Target, a bacterial flavin reductase-like domain-containing protein: MHTPSPFNSREFRDVLGRFATGVTVVTTNGPAGPYGLTANAFSSLSLDPPLVLVCVAQGGQSCECIQRNGVFAVNILSAEQGAISQYFASRDRPRDAAAFCEIAHRTGDSGAALIDGALAYLDCRLAASHDAGDHIIFIGEVLDLGKSAEGIPLLFYQGRYRELKTRTSTPRKRRRRSPRRAARSRP

Starting design, a 69-residue minibinder: MKIKVYDVFDGEETEREANESAREFLERKGFEIAIVYRFEEDGEKYVAYLADKEKGLFRIQVLEEDVNQ

Modelled complex:
């Protein structure tokens, strides 16, 4: 397919940005070493077997690391983890053995890092990968998972991190209905 | 020292000078450092701080030589 698009890539990204998402850090470990990257192109895929997917841009270390390691974990970030999200999104971040030195984590059964404080995680073996333009779709079979009992998600909307606005508790809700008119007889 | 401050949530960047160390500036302004990393750009070595302040998230960048002063 070589038909030119009727829009440029900035316009495409602007439209895509209207779709609010959570934010993940995808981690992997194995023969290619430990690696992590921020991604919001995550989706559930299947309940049985339990499958998820992430879309990862080609052109860096990310795709090769995931393919060579054959595993990845999806760490769904909480609102308090914006710094972790920004770190793994930074082009200038360390990508060697020091990459996780400042990141509190533990090791999942796959060997991939599970980031402490995450809202949830999905620890996966790589089940399939599909080239799709300038990205690869990595399909993972979920081997293990967990979640925090509390927390609110880190959100991404219009190219920026956002917070979920929680409703303020206020006791005024008891009210109000219409005031009682003198529907009764008047004196 | 030259300090570049990027407000991650609002997408705004400012640049300023200060007569103190990077650590002193961060502490005085109330930044709570979450992550520190080093990088090189255009032949210069930098340190980046990802830091919280109240309900905001910031990336503060200084020359590496200014961290130890």
């Amino acid at each position: 397919m070589h038909t030119p698009s009727p829009f440029n890539s900035r316009e495409f990204r602007d439209v895509l940005g209207r779709f609010a998402t959570g934010v993940t850090v995808v981690t992997t470990n194995g023969p290619a070493g430990p690696y992590g990257l921020t991604a919001n192109a995550f989706s559930s895929l299947s309940l049985d077997p339990p499958l998820v997917l992430v879309c990862v841009a080609q052109g860096g270390q990310s795709c090769e690391c995931i393919q060579r390691n054959g595993v990845f974990a999806v760490n769904i970030l909480s609102a308090e983890q914006g710094a972790i999200s920004q770190y793994f999104a930074s082009r200038d971040r360390p990508r060697d053995a020091a990459a996780f030195c400042e990141i509190a984590h533990r090791t999942g059964d796959s060997g991939a890092a599970l980031i402490d404080g995450a809202l949830a995680y999905l620890d996966c073996r790589l089940a399939a990968s599909h080239d799709a333009g300038d990205h690869i779709i990595f399909i993972g079979e979920v081997l293990d998972l967990g979640k925090s009992a509390e927390g609110i998600p880190l959100l991404f909307y219009q190219g920026r991190y956002r917070e979920l606005k929680t409703r303020t508790s206020t006791p005024r809700k008891r009210r109000r209905r219409s005031p009682r008119r003198a529907a009764r007889s008047r004196p | 020292m030259k300090i570049k401050v990027y407000d991650v949530f609002d997408g705004e960047e400012t640049e300023r000078e200060a007569n103190e160390s990077a650590r002193e500036f961060l502490e005085r302004k109330g930044f709570e450092i979450a992550i520190v990393y080093r990088f090189e750009e255009d032949g210069e070595k930098y340190v980046a701080y990802l830091a919280d302040k109240e309900k905001g998230l910031f990336r503060i960048q200084v020359l590496e030589e200014d961290v130890n002063q």

The target site comprised a helix (Gly82 to Tyr87), loops around Asp92 and Glu102, and a strand carrying Arg160 and Tyr161. Below, residues numbered up to 69 are the binder's, and all higher numbers are the target's. All structures and binding outcomes were computed, not measured.

## Candidate 1

Y6F, F9Y and L57F were made in the starting design, the initial lead. Tyr6 had grazed Gln86, Phe9 lay against Tyr161, and Leu57 covered Gly82 and Ala83. Given these substitutions, the model expected greatly diminished binding. Phe6 had no lasting contact, Tyr9 kept Tyr161, and Phe57 traded Ala83 for Gln86 and Tyr161. These contacts did not explain the loss.

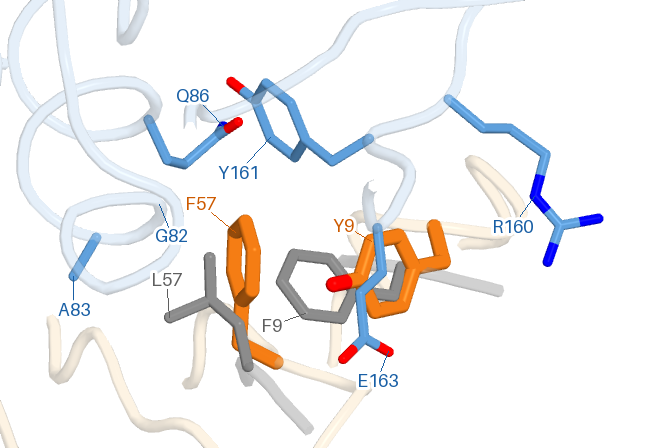
L57F and F9Y near Gly82, Gln86 and Tyr161, with old side chains gray, new ones orange and target residues blue. Throughout, dashed lines are the polar contacts of just the one model drawn; the discussion ignores those that don't recur across predictions.

## Candidate 2

A34V, V36L and Y37L altered the binder's third strand. Ala34 and Val36 had brushed Ala83 and Glu102, while Tyr37 nestled among Tyr87, Arg93 and Pro94 and hydrogen-bonded to Asp92. Predicted affinity was far lower than the current lead's. No reliable binding mode emerged, perhaps because leucine lacks tyrosine's ring and hydroxyl.

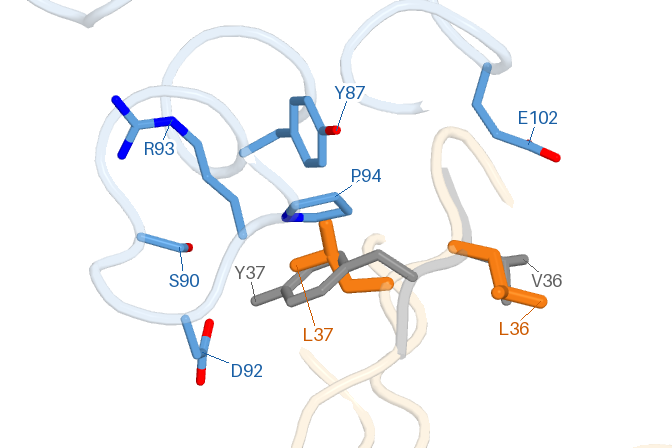
Y37L and V36L, overlaid on the earlier pose, near Tyr87, Asp92 and Glu102.

## Candidate 3

F39Y, K55L and L57I replaced residues touching Asp92, Glu163 (faintly) and the target helix, respectively. They were expected to weaken binding sharply. Tyr39 kept Asp92, Leu55 met Glu163, and Ile57 reached Gln86 and Tyr161. However, the binder shifted, separating Val8 from Tyr161 and Leu50 from Ala83, which may have outweighed the gains.

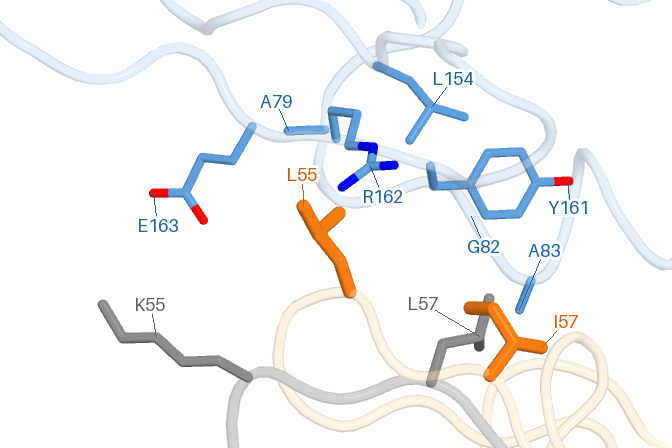
L57I and K55L near Gly82, Tyr161 and Glu163.

## Candidate 4

F9S, A34V, F39W and R59L came together. Phe9 had rested on Tyr161, and Phe39 on Asp92, with which Arg59 formed a salt bridge. The model expected much poorer binding. It could not place the binder reliably, plausibly because both a packing ring and a charge pair were gone.

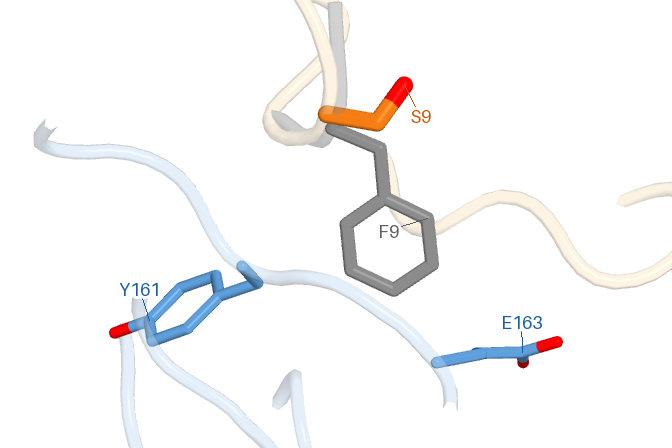
F9S, overlaid on the earlier pose, near Tyr161 and Glu163.

## Candidate 5

Next came D10E, I35G, Y37I and L50I. Asp10 had a backbone hydrogen bond with Arg160, while Ile35, Tyr37 and Leu50 surrounded Tyr87. Computed affinity fell far below the current lead's. The complex was uncertain, and stripping away Ile35's side chain and Tyr37's ring probably left too little to cover the helix.

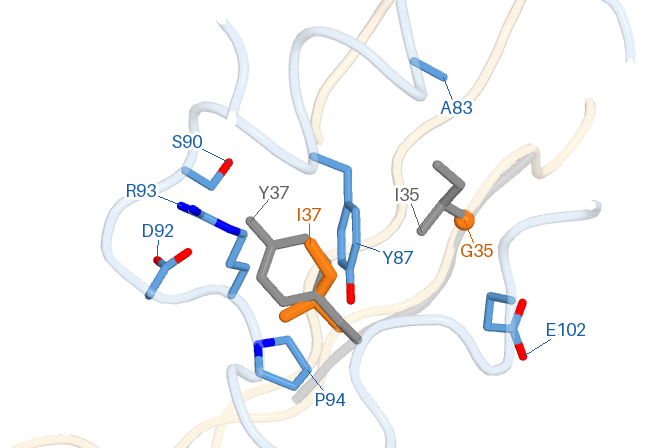
Y37I and I35G, overlaid on the earlier pose, near Ala83, Tyr87 and Asp92.

## Candidate 6

Of G11E, E20V, I35L and Y49F, only I35L changed an interface residue, which had touched Ala83, Ile84, Tyr87 and Ile103. The set was expected to weaken binding greatly. Leu35 left Ala83 and Ile84 for Glu102, Tyr37 lost Asp92, and Glu41 approached that aspartate. Exchanging a hydrogen bond for repulsion between acids likely hurt.

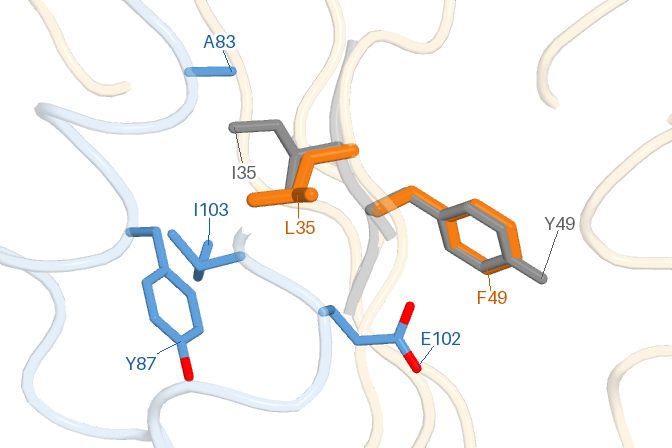
I35L and Y49F near Ala83, Tyr87 and Ile103, with the old binder overlaid on the new pose.

## Candidate 7

Y6L, G11Q and F39K followed. Tyr6 had skimmed Gln86, Gly11 had no stable partner, and Phe39 leaned on Asp92. Given these changes, the model expected severely diminished binding. Lysine might seem a natural partner for Asp92, but no dependable complex formed, leaving the cause unclear.

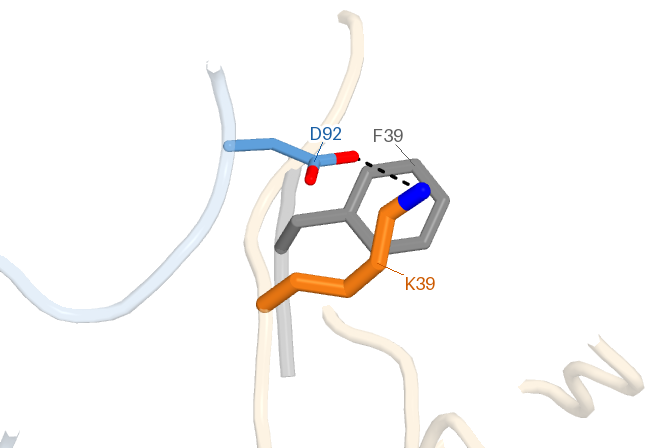
F39K beside Asp92.

## Candidate 8

F9Y, G11K, L50I and K55G were combined. Phe9 had contacted Tyr161, Leu50 covered Ala83, Gln86 and Tyr87, and Gly11 and Lys55 made little or no contact. Predicted affinity was far higher, and this became the current lead, carrying all four substitutions forward.

Tyr9 added a backbone hydrogen bond with Arg160, while Lys11 lay along Arg160 and hydrogen-bonded to Gly159's backbone. Ile50 preserved the helix contacts, and Gly55 made no steady contact. A better grip around the target strand may have helped, though no substitution was isolated, and F9Y had also appeared in candidate 1.

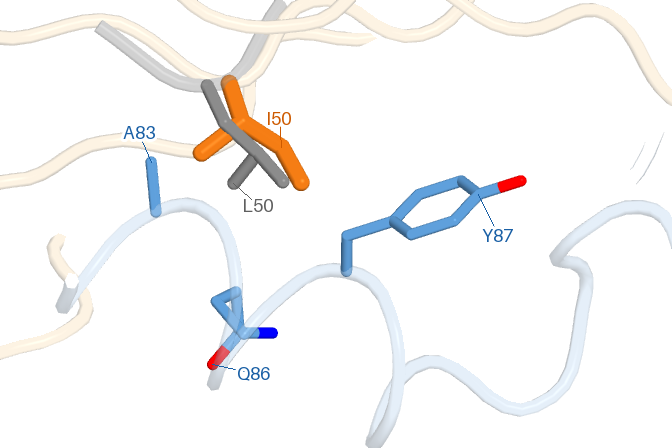
L50I against Ala83, Gln86 and Tyr87.

## Candidate 9

Y9F, E20V and I35L changed the tyrosine beside Arg160 and Tyr161, a loop residue outside the interface, and the helix-facing isoleucine. They were expected to weaken binding. Phe9 packed without the backbone hydrogen bond, Leu35 no longer reached Ile84, and Lys11 let go of Gly159 and Arg160. Those losses apparently outweighed new loop contacts from Tyr37 and Phe39.

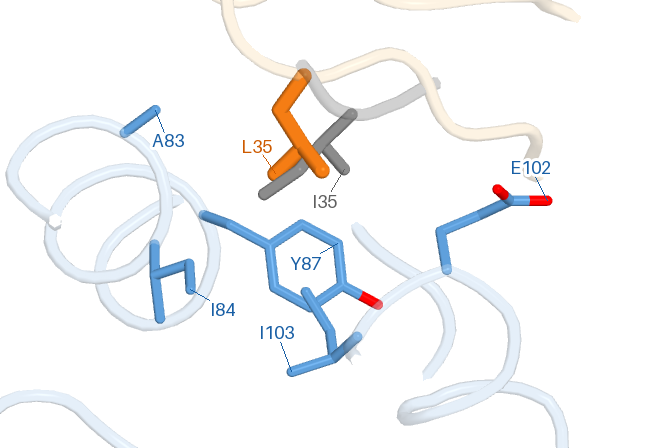
I35L near Ala83, Ile84, Tyr87 and Ile103.

## Candidate 10

E32K, L57M and Q61K came next. Glu32 had no stable partner, Leu57 sat on Gly82 and Ala83, and Gln61 just reached Asp92. The model expected improved binding, so all three were kept in the current lead.

Lys61 formed a salt bridge with Asp92, Met57 spanned Gly82, Gln86 and Tyr161, and Lys32 stayed uninvolved. Tyr9 and Tyr37 gained hydrogen bonds to the backbones of Tyr161 and Asp92, although Lys11 lost its contacts. The new charge pair was a plausible contributor. Methionine's role was less clear, since phenylalanine and isoleucine had reached the same residues in losing candidates.

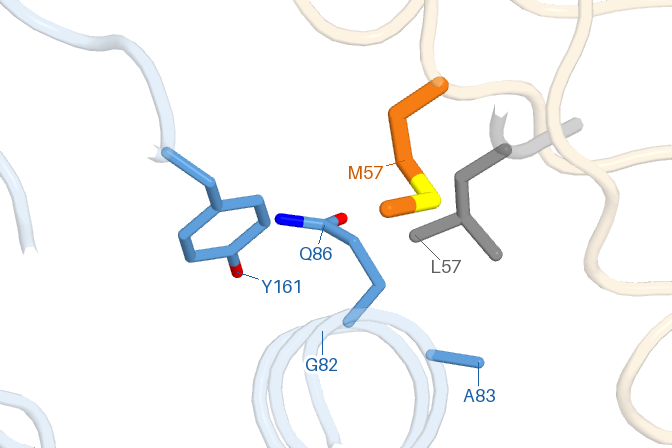
L57M near Gly82, Ala83, Gln86 and Tyr161.

## Candidate 11

Y9S, I35V, Y37R and R38W spanned the site. Tyr9 had held the target strand, Ile35 the helix, and Tyr37 the area around Tyr87 and Pro94, which Arg38 grazed. Modelled affinity was far lower than the current lead's. No convincing arrangement appeared, possibly because aromatic packing was lost at both strand and loop.

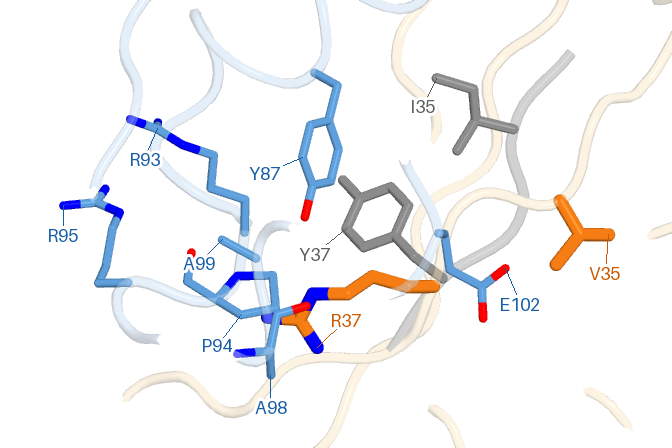
Y37R and I35V, overlaid on the earlier pose, near Tyr87, Arg93 and Pro94.

## Candidate 12

This candidate carried I35Y, V36R, M57V and R59Y. Ile35 had touched Ala83 and Ile84, Val36 skimmed Glu102, and Met57 bridged helix and strand. Arg59 by now hydrogen-bonded to Gln86 and rested on Ser90. The set was expected to weaken binding greatly.

Tyr35 touched more of the target and Tyr59 bonded to Asp92, while Arg36 still only skimmed Glu102. Val57 fell short of Tyr161, and Tyr37's hydrogen bond moved from Asp92's backbone to its side chain. The added rings may have disturbed the fit.

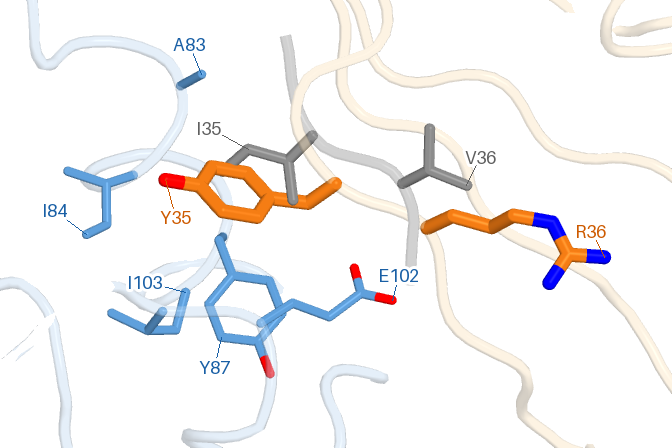
I35Y and V36R near Ile84, Tyr87 and Glu102.

## Candidate 13

Y9L, I35Y, Y37E and E41P replaced residues on the target's strand, helix and loop, plus a glutamate close to Asp92. The model expected greatly diminished binding. It found no trustworthy complex. Glu37 would bring negative charge toward Asp92 and Glu102, and proline could have disrupted the binder's strand.

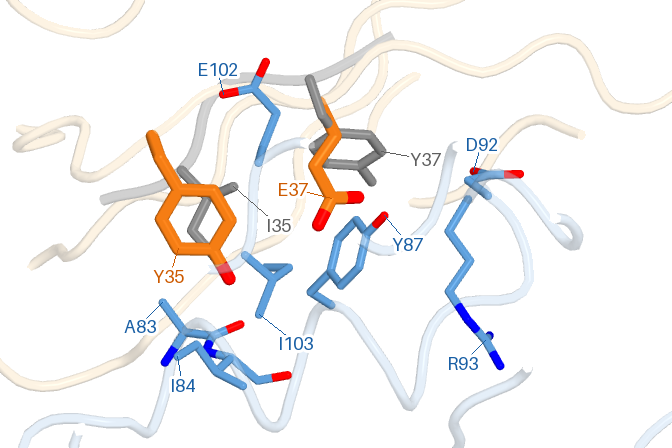
Y37E and I35Y, overlaid on the earlier pose, near Tyr87, Asp92 and Glu102.

## Candidate 14

Y37W, I50T and K61Y changed Asp92's partners Tyr37 and Lys61, along with Ile50 on the helix. Predicted affinity dropped far below the current lead's. Trp37 and Tyr61 both hydrogen-bonded to Asp92, but the salt bridge was gone, Thr50 scarcely reached the helix, and Phe39 left Arg93 and Pro94. The new bonds probably could not replace the lost packing and charge.

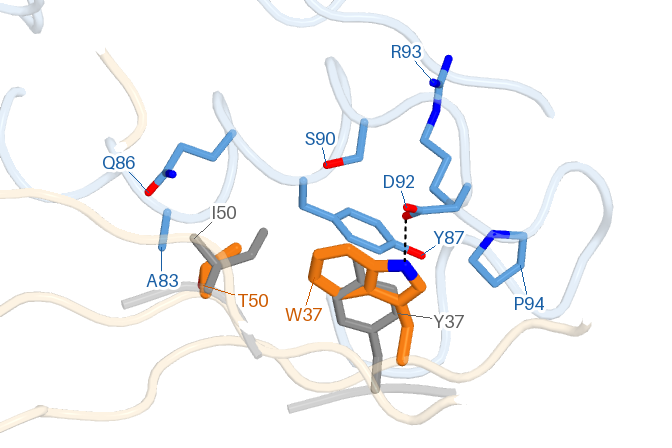
Y37W and I50T near Ala83, Gln86, Tyr87 and Asp92.

## Candidate 15

V36D, Y37W and R59H were tried together. Val36 had bordered Glu102, Tyr37 bonded to Asp92's backbone, and Arg59 to Gln86. They were expected to weaken binding substantially. Trp37 kept the backbone bond and His59 bonded to Asp92, but Asp36 sat near the like-charged Glu102. Phe39 again lost Arg93 and Pro94, suggesting that tryptophan crowded it.

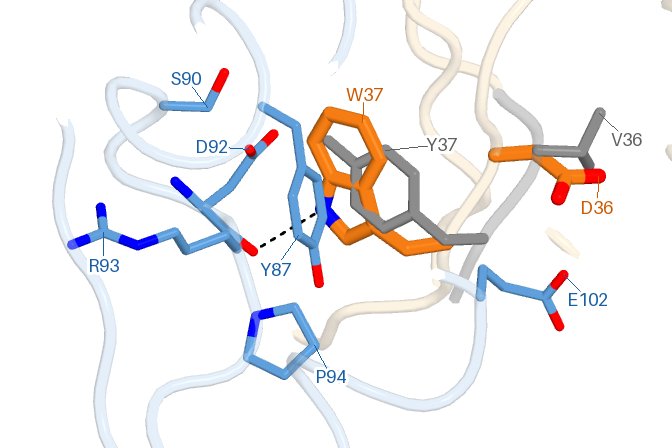
Y37W and V36D near Tyr87, Asp92 and Glu102.

## Candidate 16

Y9T, I35R and E41D altered residues beside Tyr161, Ala83 and Asp92, respectively. Given this combination, the model expected much weaker binding. The binder's placement was unresolved. Likely reasons included losing the ring at position 9 and pushing a charge against nonpolar Ala83 and Ile84.

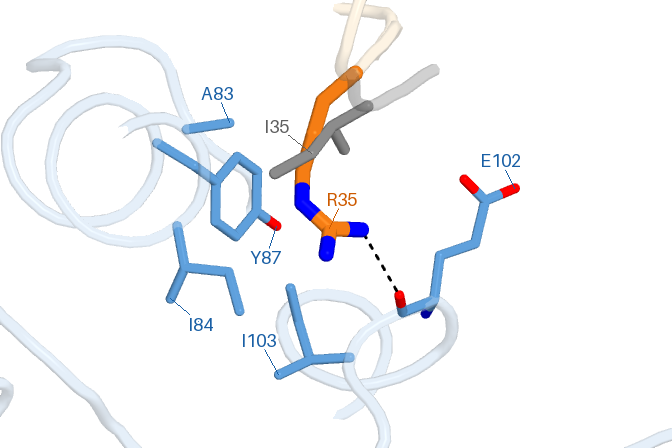
I35R near Ala83, Ile84 and Tyr87.

## Candidate 17

Y37H, R38F, M57Y and R59Q were combined. Tyr37 had contacted Tyr87 and both loops, Arg38 grazed Pro94, and Met57 and Arg59 shared Gln86. Computed affinity was far lower than the current lead's. His37 retained Tyr87 and the backbone bond but lost Arg93, Pro94 and Glu102. Phe38 remained marginal, Tyr57 added Ala83, and Gln59 bonded to Ser90 and Asp92's backbone. Histidine's smaller ring may have covered too little.

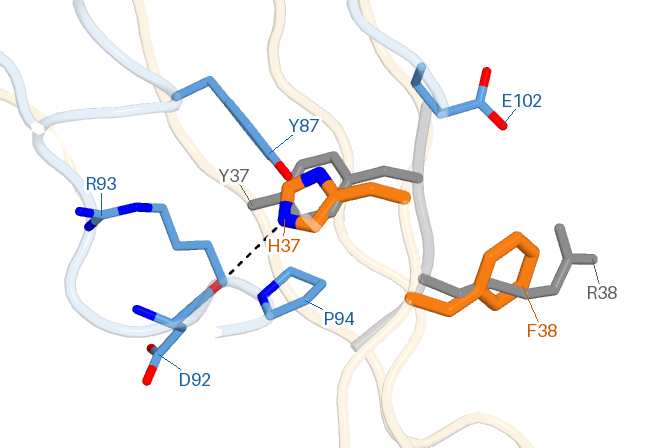
Y37H and R38F near Tyr87, Asp92 and Pro94.

## The best design and what the predictions favored

Candidate 10 was best overall: MKIKVYDVYDKEETEREANESAREFLERKGFKIAIVYRFEEDGEKYVAYIADKEGGMFRIKVLEEDVNQ

It carried F9Y, G11K, E32K, L50I, K55G, L57M and Q61K, and was predicted to bind far better than the start, with a confidently modelled interface.

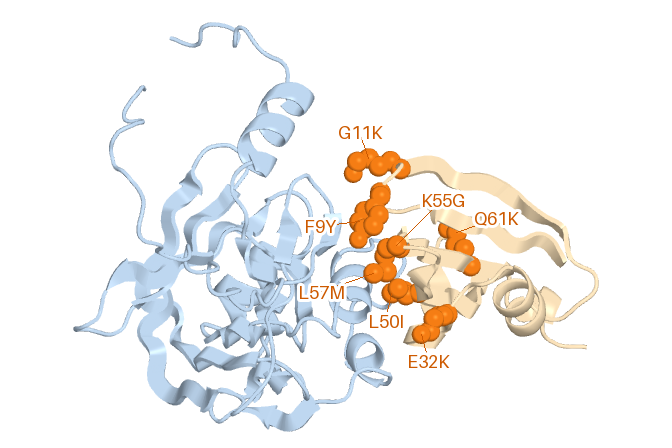
The final complex, with the target pale blue, the binder pale orange and changed side chains as orange spheres.

Because substitutions always came in groups, the preferences at single positions are inferences. Against the target helix, the predictions favored aliphatic side chains: Ile35, Ile50 and Met57, supported by Val8. At Arg160 and Tyr161, they favored an aromatic residue at position 9, tyrosine in the best design. Around Asp92, they favored the rings of Tyr37 and Phe39 and a positive partner in Lys61, with Arg59 nearby on Gln86 and Ser90.

The predictions argued against nonaromatic residues at 9 or 37, which always accompanied an unreliable complex, and even tryptophan or histidine at 37 appeared only in losing candidates. They also disfavored replacing Ile35 or Arg59, putting a small polar residue at 50, and bringing more negative charge toward Asp92 or Glu102.